# Side chain by side chain: a minibinder for a ricin-domain protein

The starting design was a 65-residue minibinder that laid three strands and a loop against its target, a RICIN domain-containing protein from Streptomycetaceae. Nothing was tested at the bench: all structures and all effects on binding were a model's predictions.

Target sequence: MRLRALGSATAALAMALGLAVANTGTATAEAQASNWTYGHVYRFISMSPDYYHSSTCLDDSGSSPSGYLRNFTCNGQNYQQWKVTALSNGWAQLKNVNTGRCLDYSHAYQLRTYVCNGPSFTGGWQGWAMINRSAFNGSQVLKSATNEDPSSMCVDISSGGGTRGFACNGSSQDAGYQSFWAEDDSI

Starting binder sequence: MAIDFEEAKKILEELKPGKVRPPFFPFPKGNEWILFFWYDGNIQYLVFKSKEDAERFYEKLKELV

A model of the two together, with the target as the first chain:
């Protein structure tokens, strides 16, 4: 089992308990131990069954004021790189290396990229946990730190739903719709 | 260490059909190409020297699903 350091003055080291969790089940304020390392740069390859025949990556476009966030062919470019710019209790702020915008979820605006800012991180709108589904799968779920919805919200990728925030659920995670391979480009 | 297709072929010869989950298409990382897949419940992470070799391996893996 891998231990993860939480990069916050208020955080104690949280150890991942490899729980057989049927659909996330933990309180929204507590994340399963995260593999985040402060200042590291990650790519997120979608494991969606709708796209497994090609590599697609969480991508923020630098050229448009709207519709920036997408699932796009993995191309090695920094539009698909996400830097950990804040970390607290396993929640990371993820800044796109190219566009400078942060991954952001709120009930009002749904999943998007938006100006990185401290209040949005501490408020949960720009806070993200990387949840290991199981050692068997090795995949990661990107769970929002928000608590504005009846359920926890996860990054969800399907041909029908697009790149969206959707209720975290075990069936979609096991099928790959809410699952990613998180490649650490800093190692 | 990055491998070429001849090295990868030896890996393919050891894989049993039906124990490979449908693989994901390889992705670039620097000058190398990464392919991961699940074999008998365990993740395999391979680094290829070239796109062509990674893609050949991917196509052969699909035959074993």
């Amino acid at each position: 089992m891998r231990l993860r350091a939480l990069g916050s003055a208020t955080a104690a080291l949280a150890m991942a308990l490899g729980l057989a969790v049927a659909n996330t089940g933990t309180a929204t304020a507590e994340a399963q131990a995260s593999n985040w390392t402060y200042g590291h740069v990650y790519r997120f390859i979608s494991m969606s069954p709708d796209y497994y025949h090609s590599s697609t990556c969480l991508d923020d476009s630098g050229s448009s004021p709207s519709g920036y966030l997408r699932n796009f062919t993995c191309n090695g470019q920094n539009y698909q790189q996400w830097k950990v710019t804040a970390l607290s209790n396993g929640w990371a702020q993820l800044k796109n290396v190219n566009t400078g915008r942060c991954l952001d979820y709120s009930h009002a605006y749904q999943l998007r990229t938006y100006v990185c800012n401290g209040p949005s991180f501490t408020g949960g709108w720009q806070g993200w946990a990387m949840i290991n589904r199981s050692a068997f799968n090795g995949s990661q779920v990107l769970k929002s730190a928000t608590n504005e919805d009846p359920s926890s919200m996860c990054v969800d990728i399907s041909s029908g739903g697009g790149t969206r925030g959707f209720a975290c659920n075990g069936s979609s995670q096991d099928a790959g719709y809410q699952s990613f391979w998180a490649e650490d480009d800093s190692i | 260490m990055a491998i070429d297709f001849e090295e990868a072929k030896k890996i393919l010869e050891e894989l049993k059909p039906g124990k490979v989950r449908p693989p994901f298409f390889p992705f670039p990382k620097g000058n190398e190409w990464i392919l991961f897949f699940w074999y008998d419940g365990n993740i395999q992470y391979l680094v290829f020297k070239s796109k062509e070799d990674a893609e050949r391996f991917y196509e052969k893996l699909k035959e074993l699903v």

The binder's Phe27, Phe36, Ile43 and Tyr45 gathered around Trp181, on a target strand. Nearby, binder Lys29 reached the target's acidic run of Glu183, Asp184 and Asp185, while binder Trp38 met the target loops carrying Met47, Phe136 and Asn137. The binder loop from Pro22 to Pro26 ran along target Tyr52, Ser54 and Ser55.

Each variant was compared with the baseline, meaning the best design up to that point.

## 1. p.Lys29Trp

Binder Lys29, on the first strand, formed a salt bridge with target Glu183, touched Asp185 and hydrogen-bonded to the backbone of Asp184. Tryptophan here was predicted to impair binding severely and was not kept. The model could not place the variant reliably, but a bulky neutral ring was probably a poor substitute for a flexible positive charge among acidic residues.

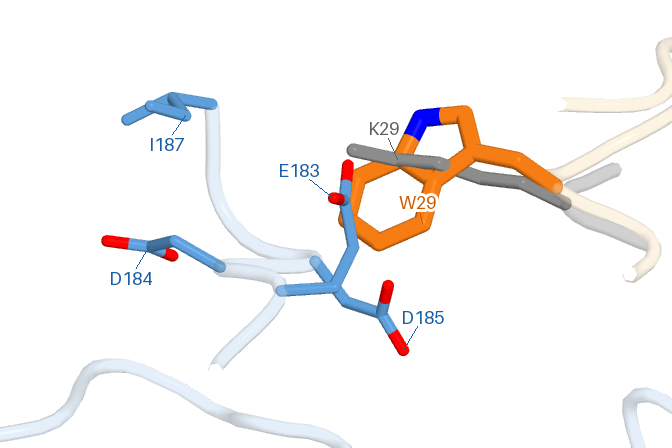
Binder p.Lys29Trp laid onto the earlier pose, with the old side chain gray, the new one orange, and target Glu183, Asp184, Asp185 and Ile187 blue. Dashes in these pictures mark polar contacts in a single prediction; the discussion ignores those that don't recur across predictions.

## 2. p.Ile43Arg

On the binder's third strand, Ile43 rested against target Trp181. Arginine improved predicted binding and entered the baseline. It kept that contact, and the binder shifted so that its Trp38 also reached Trp181. Arginine's flat, charged tip can pair well with an aromatic ring, which may have helped, as may the repositioning.

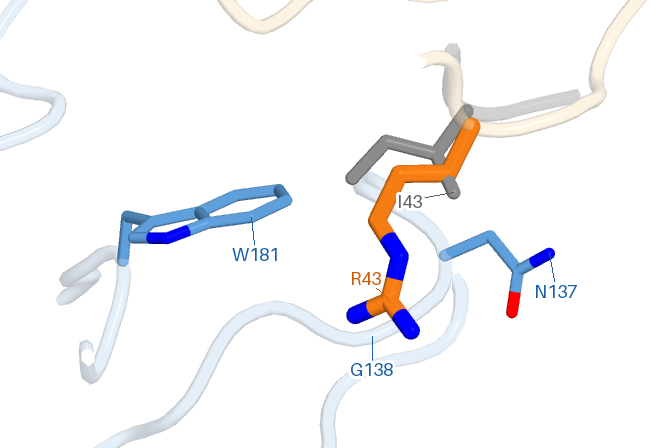
Binder p.Ile43Arg with target Asn137, Gly138 and Trp181.

## 3. p.Pro22Lys and p.Phe36Val

Binder Pro22 touched target Tyr52 from the loop, while Phe36, on the second strand, contacted target Ile45 and Trp181. Together, the substitutions were predicted to improve binding, and both were carried forward.

Lys22 hydrogen-bonded to the target backbone at Met47 and Ala175 and lay against Tyr52 and Phe136, while Val36 retained only Trp181. As the pose adjusted, binder Phe24 gained target Ile45 and Trp181, binder Lys29 traded Asp185 for a bond to the backbone of Ile187, and binder Pro26 lost its bond to Ser55. Lysine's amino group suits exposed backbone carbonyls, but neither substitution was tried alone, so the credit cannot be divided.

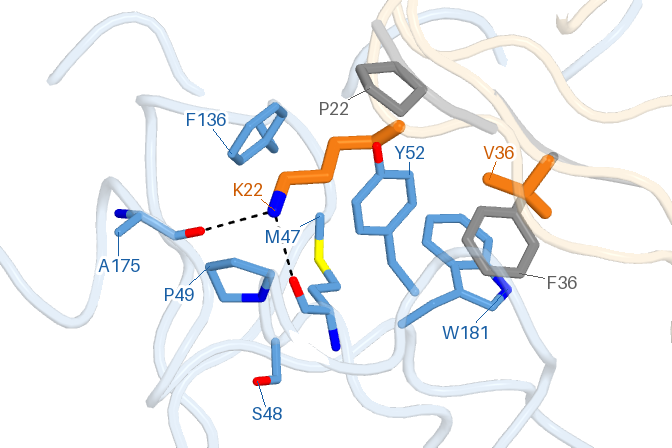
Binder p.Pro22Lys and p.Phe36Val, the old binder laid onto the new pose, with target Met47, Tyr52, Phe136, Ala175 and Trp181.

## 4. p.Tyr39Glu

Binder Tyr39 sat on the second strand without any consistent target contact. Glutamate left predicted binding essentially unchanged, and the baseline stood. The new residue found no lasting partner either, which probably explains why such different chemistry mattered so little.

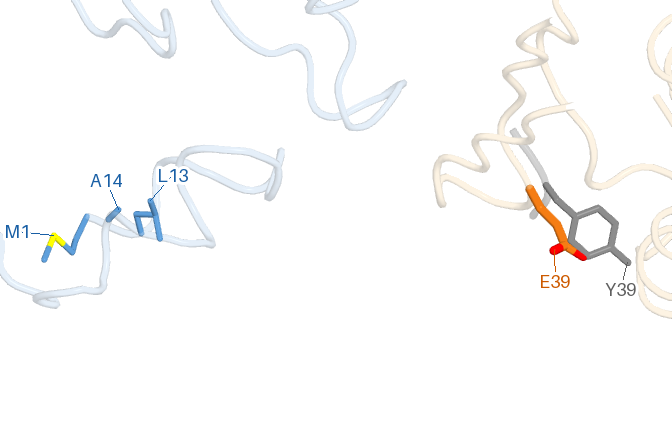
Binder p.Tyr39Glu with target Met1, Leu13 and Ala14.

## 5. p.Lys29Tyr

Binder Lys29 now paired with target Glu183 and bonded to the backbones of Asp184 and Ile187. With tyrosine, predicted binding was badly impaired, so lysine stayed. No dependable pose emerged. Like tryptophan, tyrosine can donate a hydrogen bond but has no positive charge, suggesting that this site needed the charge, lysine's slender reach, or both.

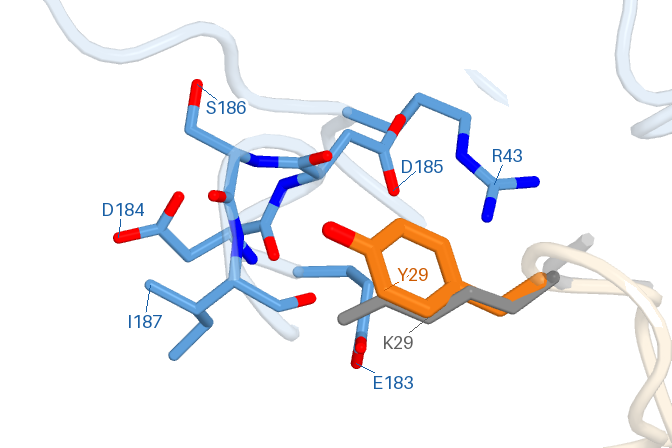
Binder p.Lys29Tyr laid onto the earlier pose, with target Arg43 and Glu183 through Ile187.

## 6. p.Phe25Pro

In the binder loop, Phe25 lay against target Ser54 and Ser55, its backbone bonding to the latter. The model predicted that proline would improve binding, and it joined the baseline. Pro25 touched both serines and Tyr52. Its own backbone bond was gone, but binder Pro26 regained one to Ser55, and binder Trp38 reached target Ser139. Proline restricts backbone rotation and may have held the loop in a shape that suited this surface.

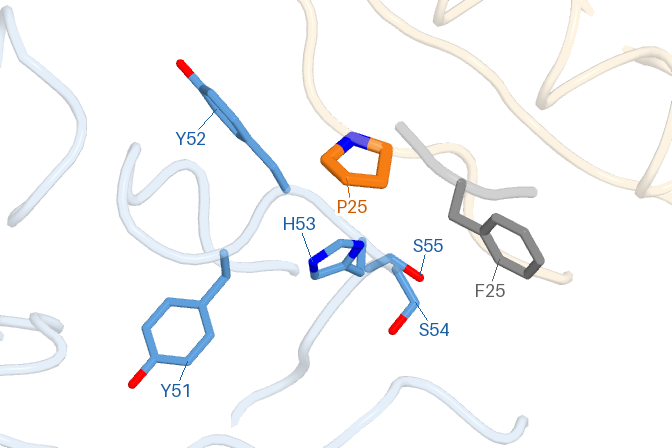
Binder p.Phe25Pro with the target stretch from Tyr51 to Ser55.

## 7. p.Ile11Met and p.Pro25Ser

Binder Ile11, in the first helix, had no regular target partner, whereas Pro25 touched target Tyr52, Ser54 and Ser55. This pair was predicted to impair binding and was set aside.

Met11 reached target Leu3, and Ser25 hydrogen-bonded with Ser55 but left Tyr52. Binder Phe27 gained target Arg43, yet both it and Pro28 lost Cys74, and binder Lys22 lost its bond to Met47. A looser loop may have cost more than the new hydrogen bonds returned, although a role for methionine cannot be excluded.

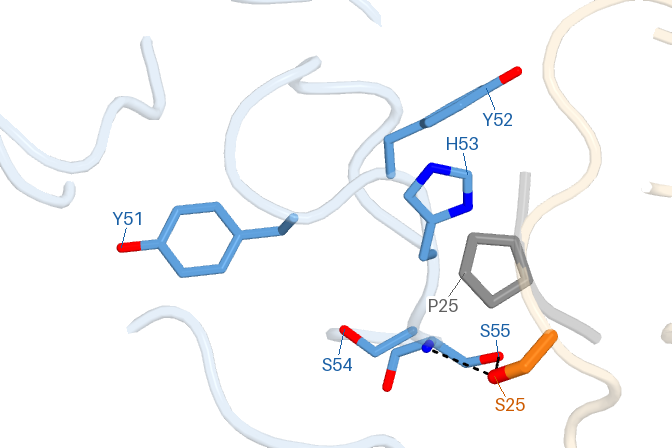
Binder p.Pro25Ser with the target stretch from Tyr51 to Ser55.

## 8. p.Val36Trp

Binder Val36 sat against target Trp181, in the middle of the interface. Tryptophan brought a large predicted impairment of binding, and valine was retained. The variant had no trustworthy pose to inspect. Since both phenylalanine and valine had been accommodated here, the still larger side chain plausibly ran out of room.

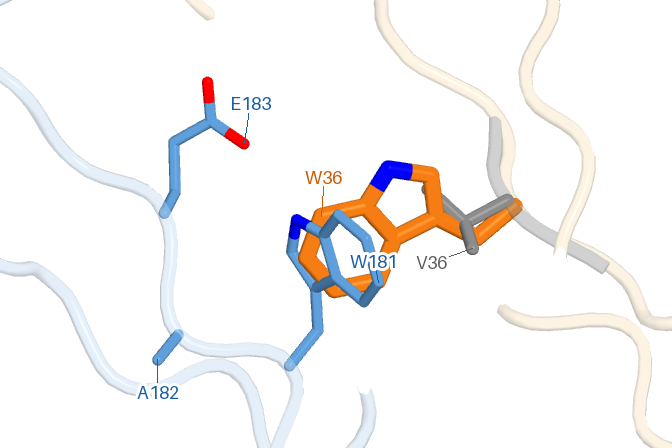
Binder p.Val36Trp laid onto the earlier pose, with target Trp181, Ala182 and Glu183.

## 9. p.Asp40Val

Binder Asp40 occupied a loop after the second strand and made no sustained contact with the target. Predicted binding was about the same with valine, which was not adopted. The pose moved, but Val40 also remained unengaged, so its hydrophobic surface apparently had nothing to cover.

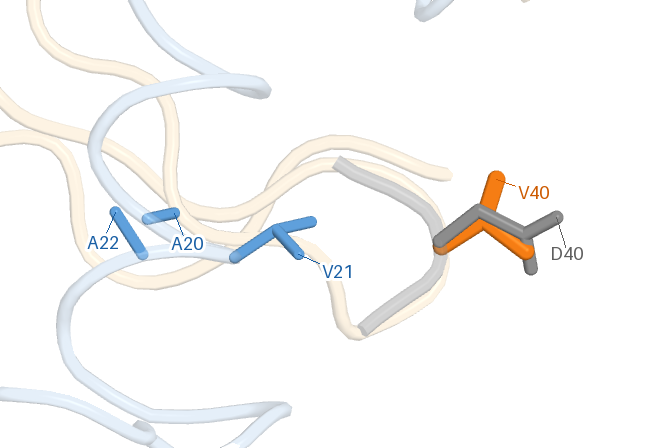
Binder p.Asp40Val with target Ala20, Val21 and Ala22.

## 10. p.Glu14Lys and p.Trp38Leu

Binder Glu14, in the first helix, had no stable contact. Binder Trp38 touched target Met47, Phe136, Asn137, Ser139 and Trp181, and hydrogen-bonded to the Asn137 backbone. Changing both was predicted to impair binding greatly, and neither change was kept.

Lys14 remained unengaged, while Leu38 touched only Asn137. Binder Lys22 lost its bonds to the target backbone, and binder Pro28 lost a backbone bond to target Arg43. Leucine has neither tryptophan's broad face nor its ring NH, making it the likelier cause, though it was not tested separately.

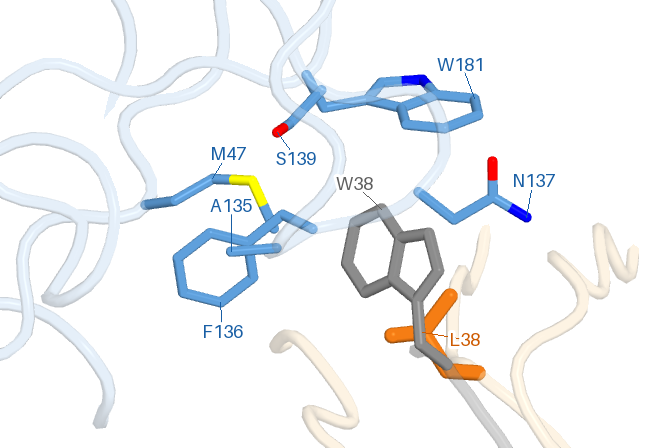
Binder p.Trp38Leu with target Met47, Phe136, Asn137, Ser139 and Trp181.

## 11. p.Phe24Leu

From the binder loop, Phe24 contacted target Ile45, Met47 and Trp181. Leucine was predicted to improve binding and became part of the baseline. In the shifted pose it touched only Met47, so the contacts do not explain the gain. Perhaps a smaller hydrophobic side chain let its neighbors settle more comfortably.

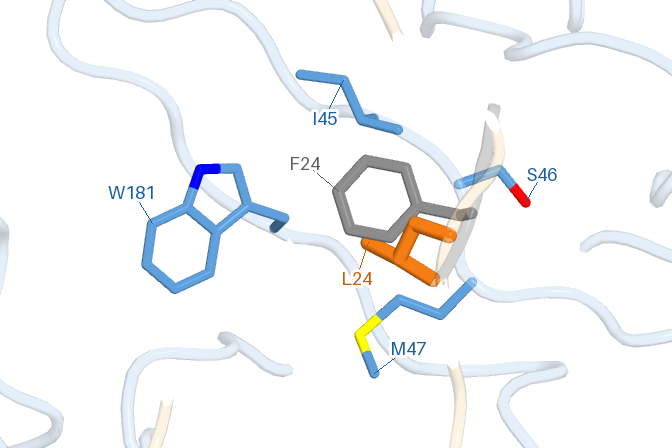
Binder p.Phe24Leu with target Ile45, Ser46, Met47 and Trp181.

## 12. p.Pro28Lys and p.Tyr45Lys

Binder Pro28 nestled against target Cys74 and Asn75, its backbone bonding to target Arg43. Binder Tyr45, on the third strand, lay against target Trp181 and Glu183 and hydrogen-bonded to the latter. The two lysines sharply impaired predicted binding and were dropped.

Lys28 only grazed target Arg43, and Lys45 formed a salt bridge with Glu183 but gave up Trp181. A new charge pair apparently could not make up for the close fit of the two rings, although either substitution could have dominated.

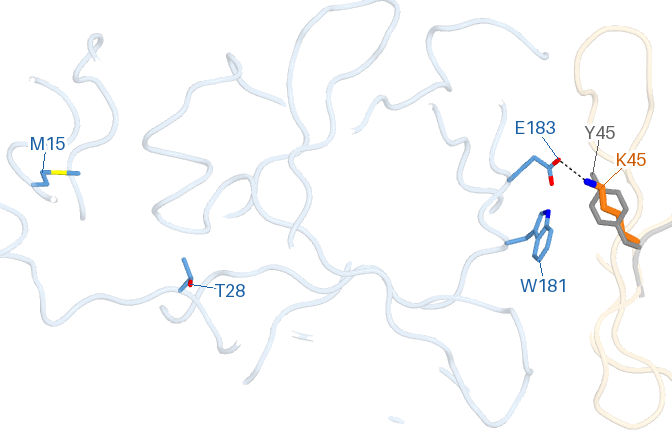
Binder p.Tyr45Lys with target Met15, Thr28, Trp181 and Glu183.

## 13. p.Phe27Leu

Binder Phe27, on the first strand, spanned target Ile45, Cys74, Trp181 and Glu183. Leucine was predicted to impair binding, leaving the baseline as it was. Leu27 lost Trp181, kept the other partners and added target Arg43. The binder loop also rearranged its contacts, with Leu24 leaving target Met47 for Tyr52 and Pro25 leaving Tyr52 and Ser54 for His53. The aromatic ring seemed to provide a reach that leucine could not match.

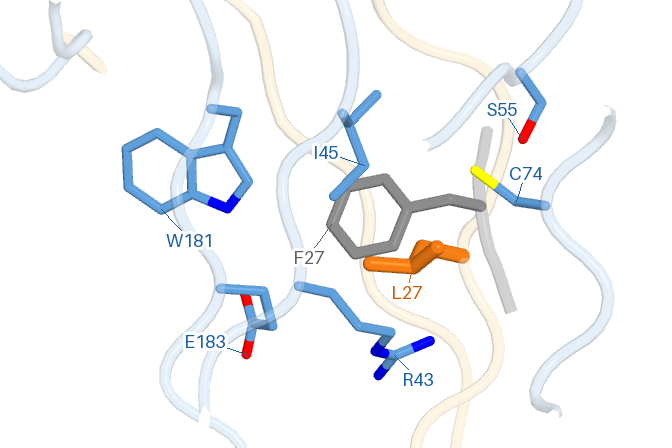
Binder p.Phe27Leu with target Arg43, Ile45, Cys74, Trp181 and Glu183.

## 14. p.Glu7Ile

Glu7, in the binder's first helix, had no persistent target partner. Isoleucine made no appreciable difference to predicted binding and was not carried forward. It too stayed out of the interface, and a new contact between binder Gln44 and target Leu17 seemed to add little.

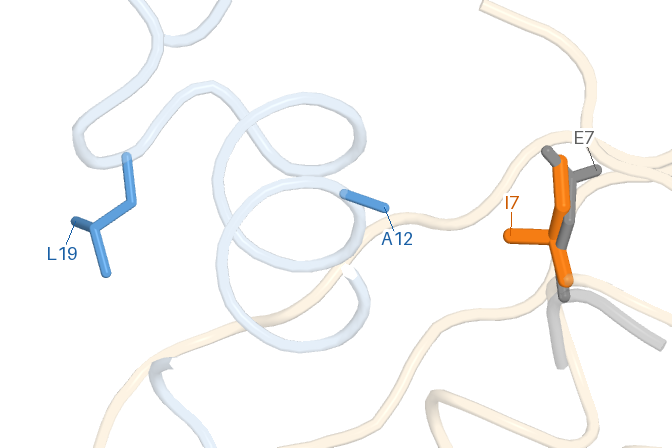
Binder p.Glu7Ile with target Ala12 and Leu19.

## 15. p.Glu14Gln

Binder Glu14, further along that helix, likewise lacked a lasting contact. Predicted binding held level with glutamine, so glutamate remained. Gln14 merely brushed target Ala16 and Leu17. The negative charge thus looked dispensable, which supports, without proving, the idea that losing binder Trp38 drove the result of variant 10.

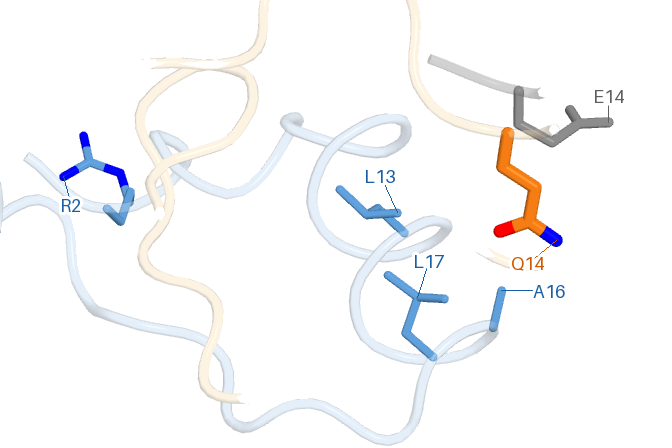
Binder p.Glu14Gln with target Arg2, Leu13, Ala16 and Leu17.

## 16. p.Phe27Glu

Binder Phe27 still lay among target Ile45, Cys74, Trp181 and Glu183. For glutamate, the model predicted severely impaired binding, and phenylalanine stayed. No reliable pose was found, but a negative charge would probably sit badly on this largely hydrophobic patch, especially beside Glu183. That would also fit the milder penalty for leucine, which was at least nonpolar.

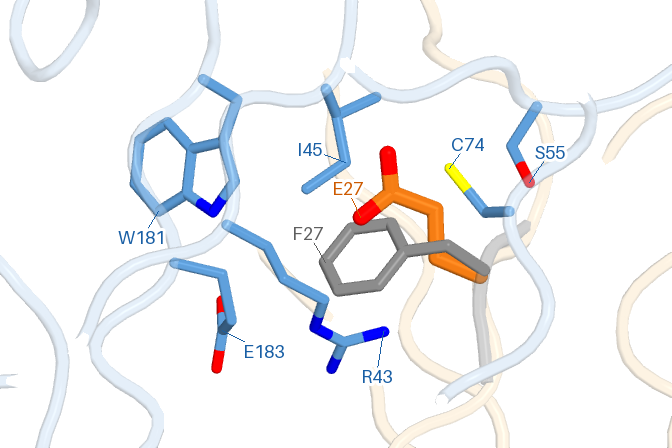
Binder p.Phe27Glu laid onto the earlier pose, with target Arg43, Ile45, Cys74, Trp181 and Glu183.

## The final design and what this target wants

The best design was variant 11, carrying p.Pro22Lys, p.Phe24Leu, p.Phe25Pro, p.Phe36Val and p.Ile43Arg. Together these were predicted to improve binding greatly over the start, and the interface was modelled with confidence.

Final binder sequence: MAIDFEEAKKILEELKPGKVRKPLPPFPKGNEWILVFWYDGNRQYLVFKSKEDAERFYEKLKELV

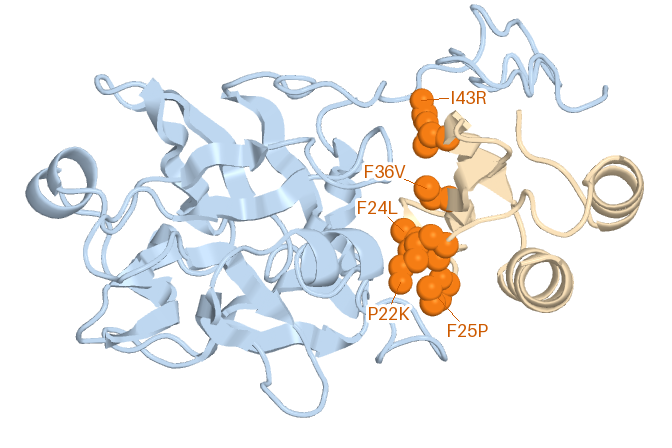
The final complex, with the target pale blue, the binder pale orange and the side chains that differ from the start as orange spheres.

The predictions favored a binder that surrounded target Trp181, with aromatic Phe27 and Trp38, compact Val36, and Arg43 and Tyr45 on the third strand. Beside this cluster, they favored binder Lys29 facing target Glu183, and binder Pro28 against Cys74 and Asn75. In the binder loop, the preferred combination was Lys22 bonding to the target backbone, a modest hydrophobic residue at 24 and a rigid proline at 25. The cases for binder Lys22, Pro28, Trp38 and Tyr45, and for valine over phenylalanine at 36, rested on paired substitutions and were less certain.

The predictions argued against aromatic rings at binder position 29, tryptophan at 36, and leucine or especially glutamate at 27. They also disfavored variants that traded close-fitting rings for new polar contacts. Single substitutions at binder positions 7, 14, 39 and 40, outside the main interface, made little predicted difference.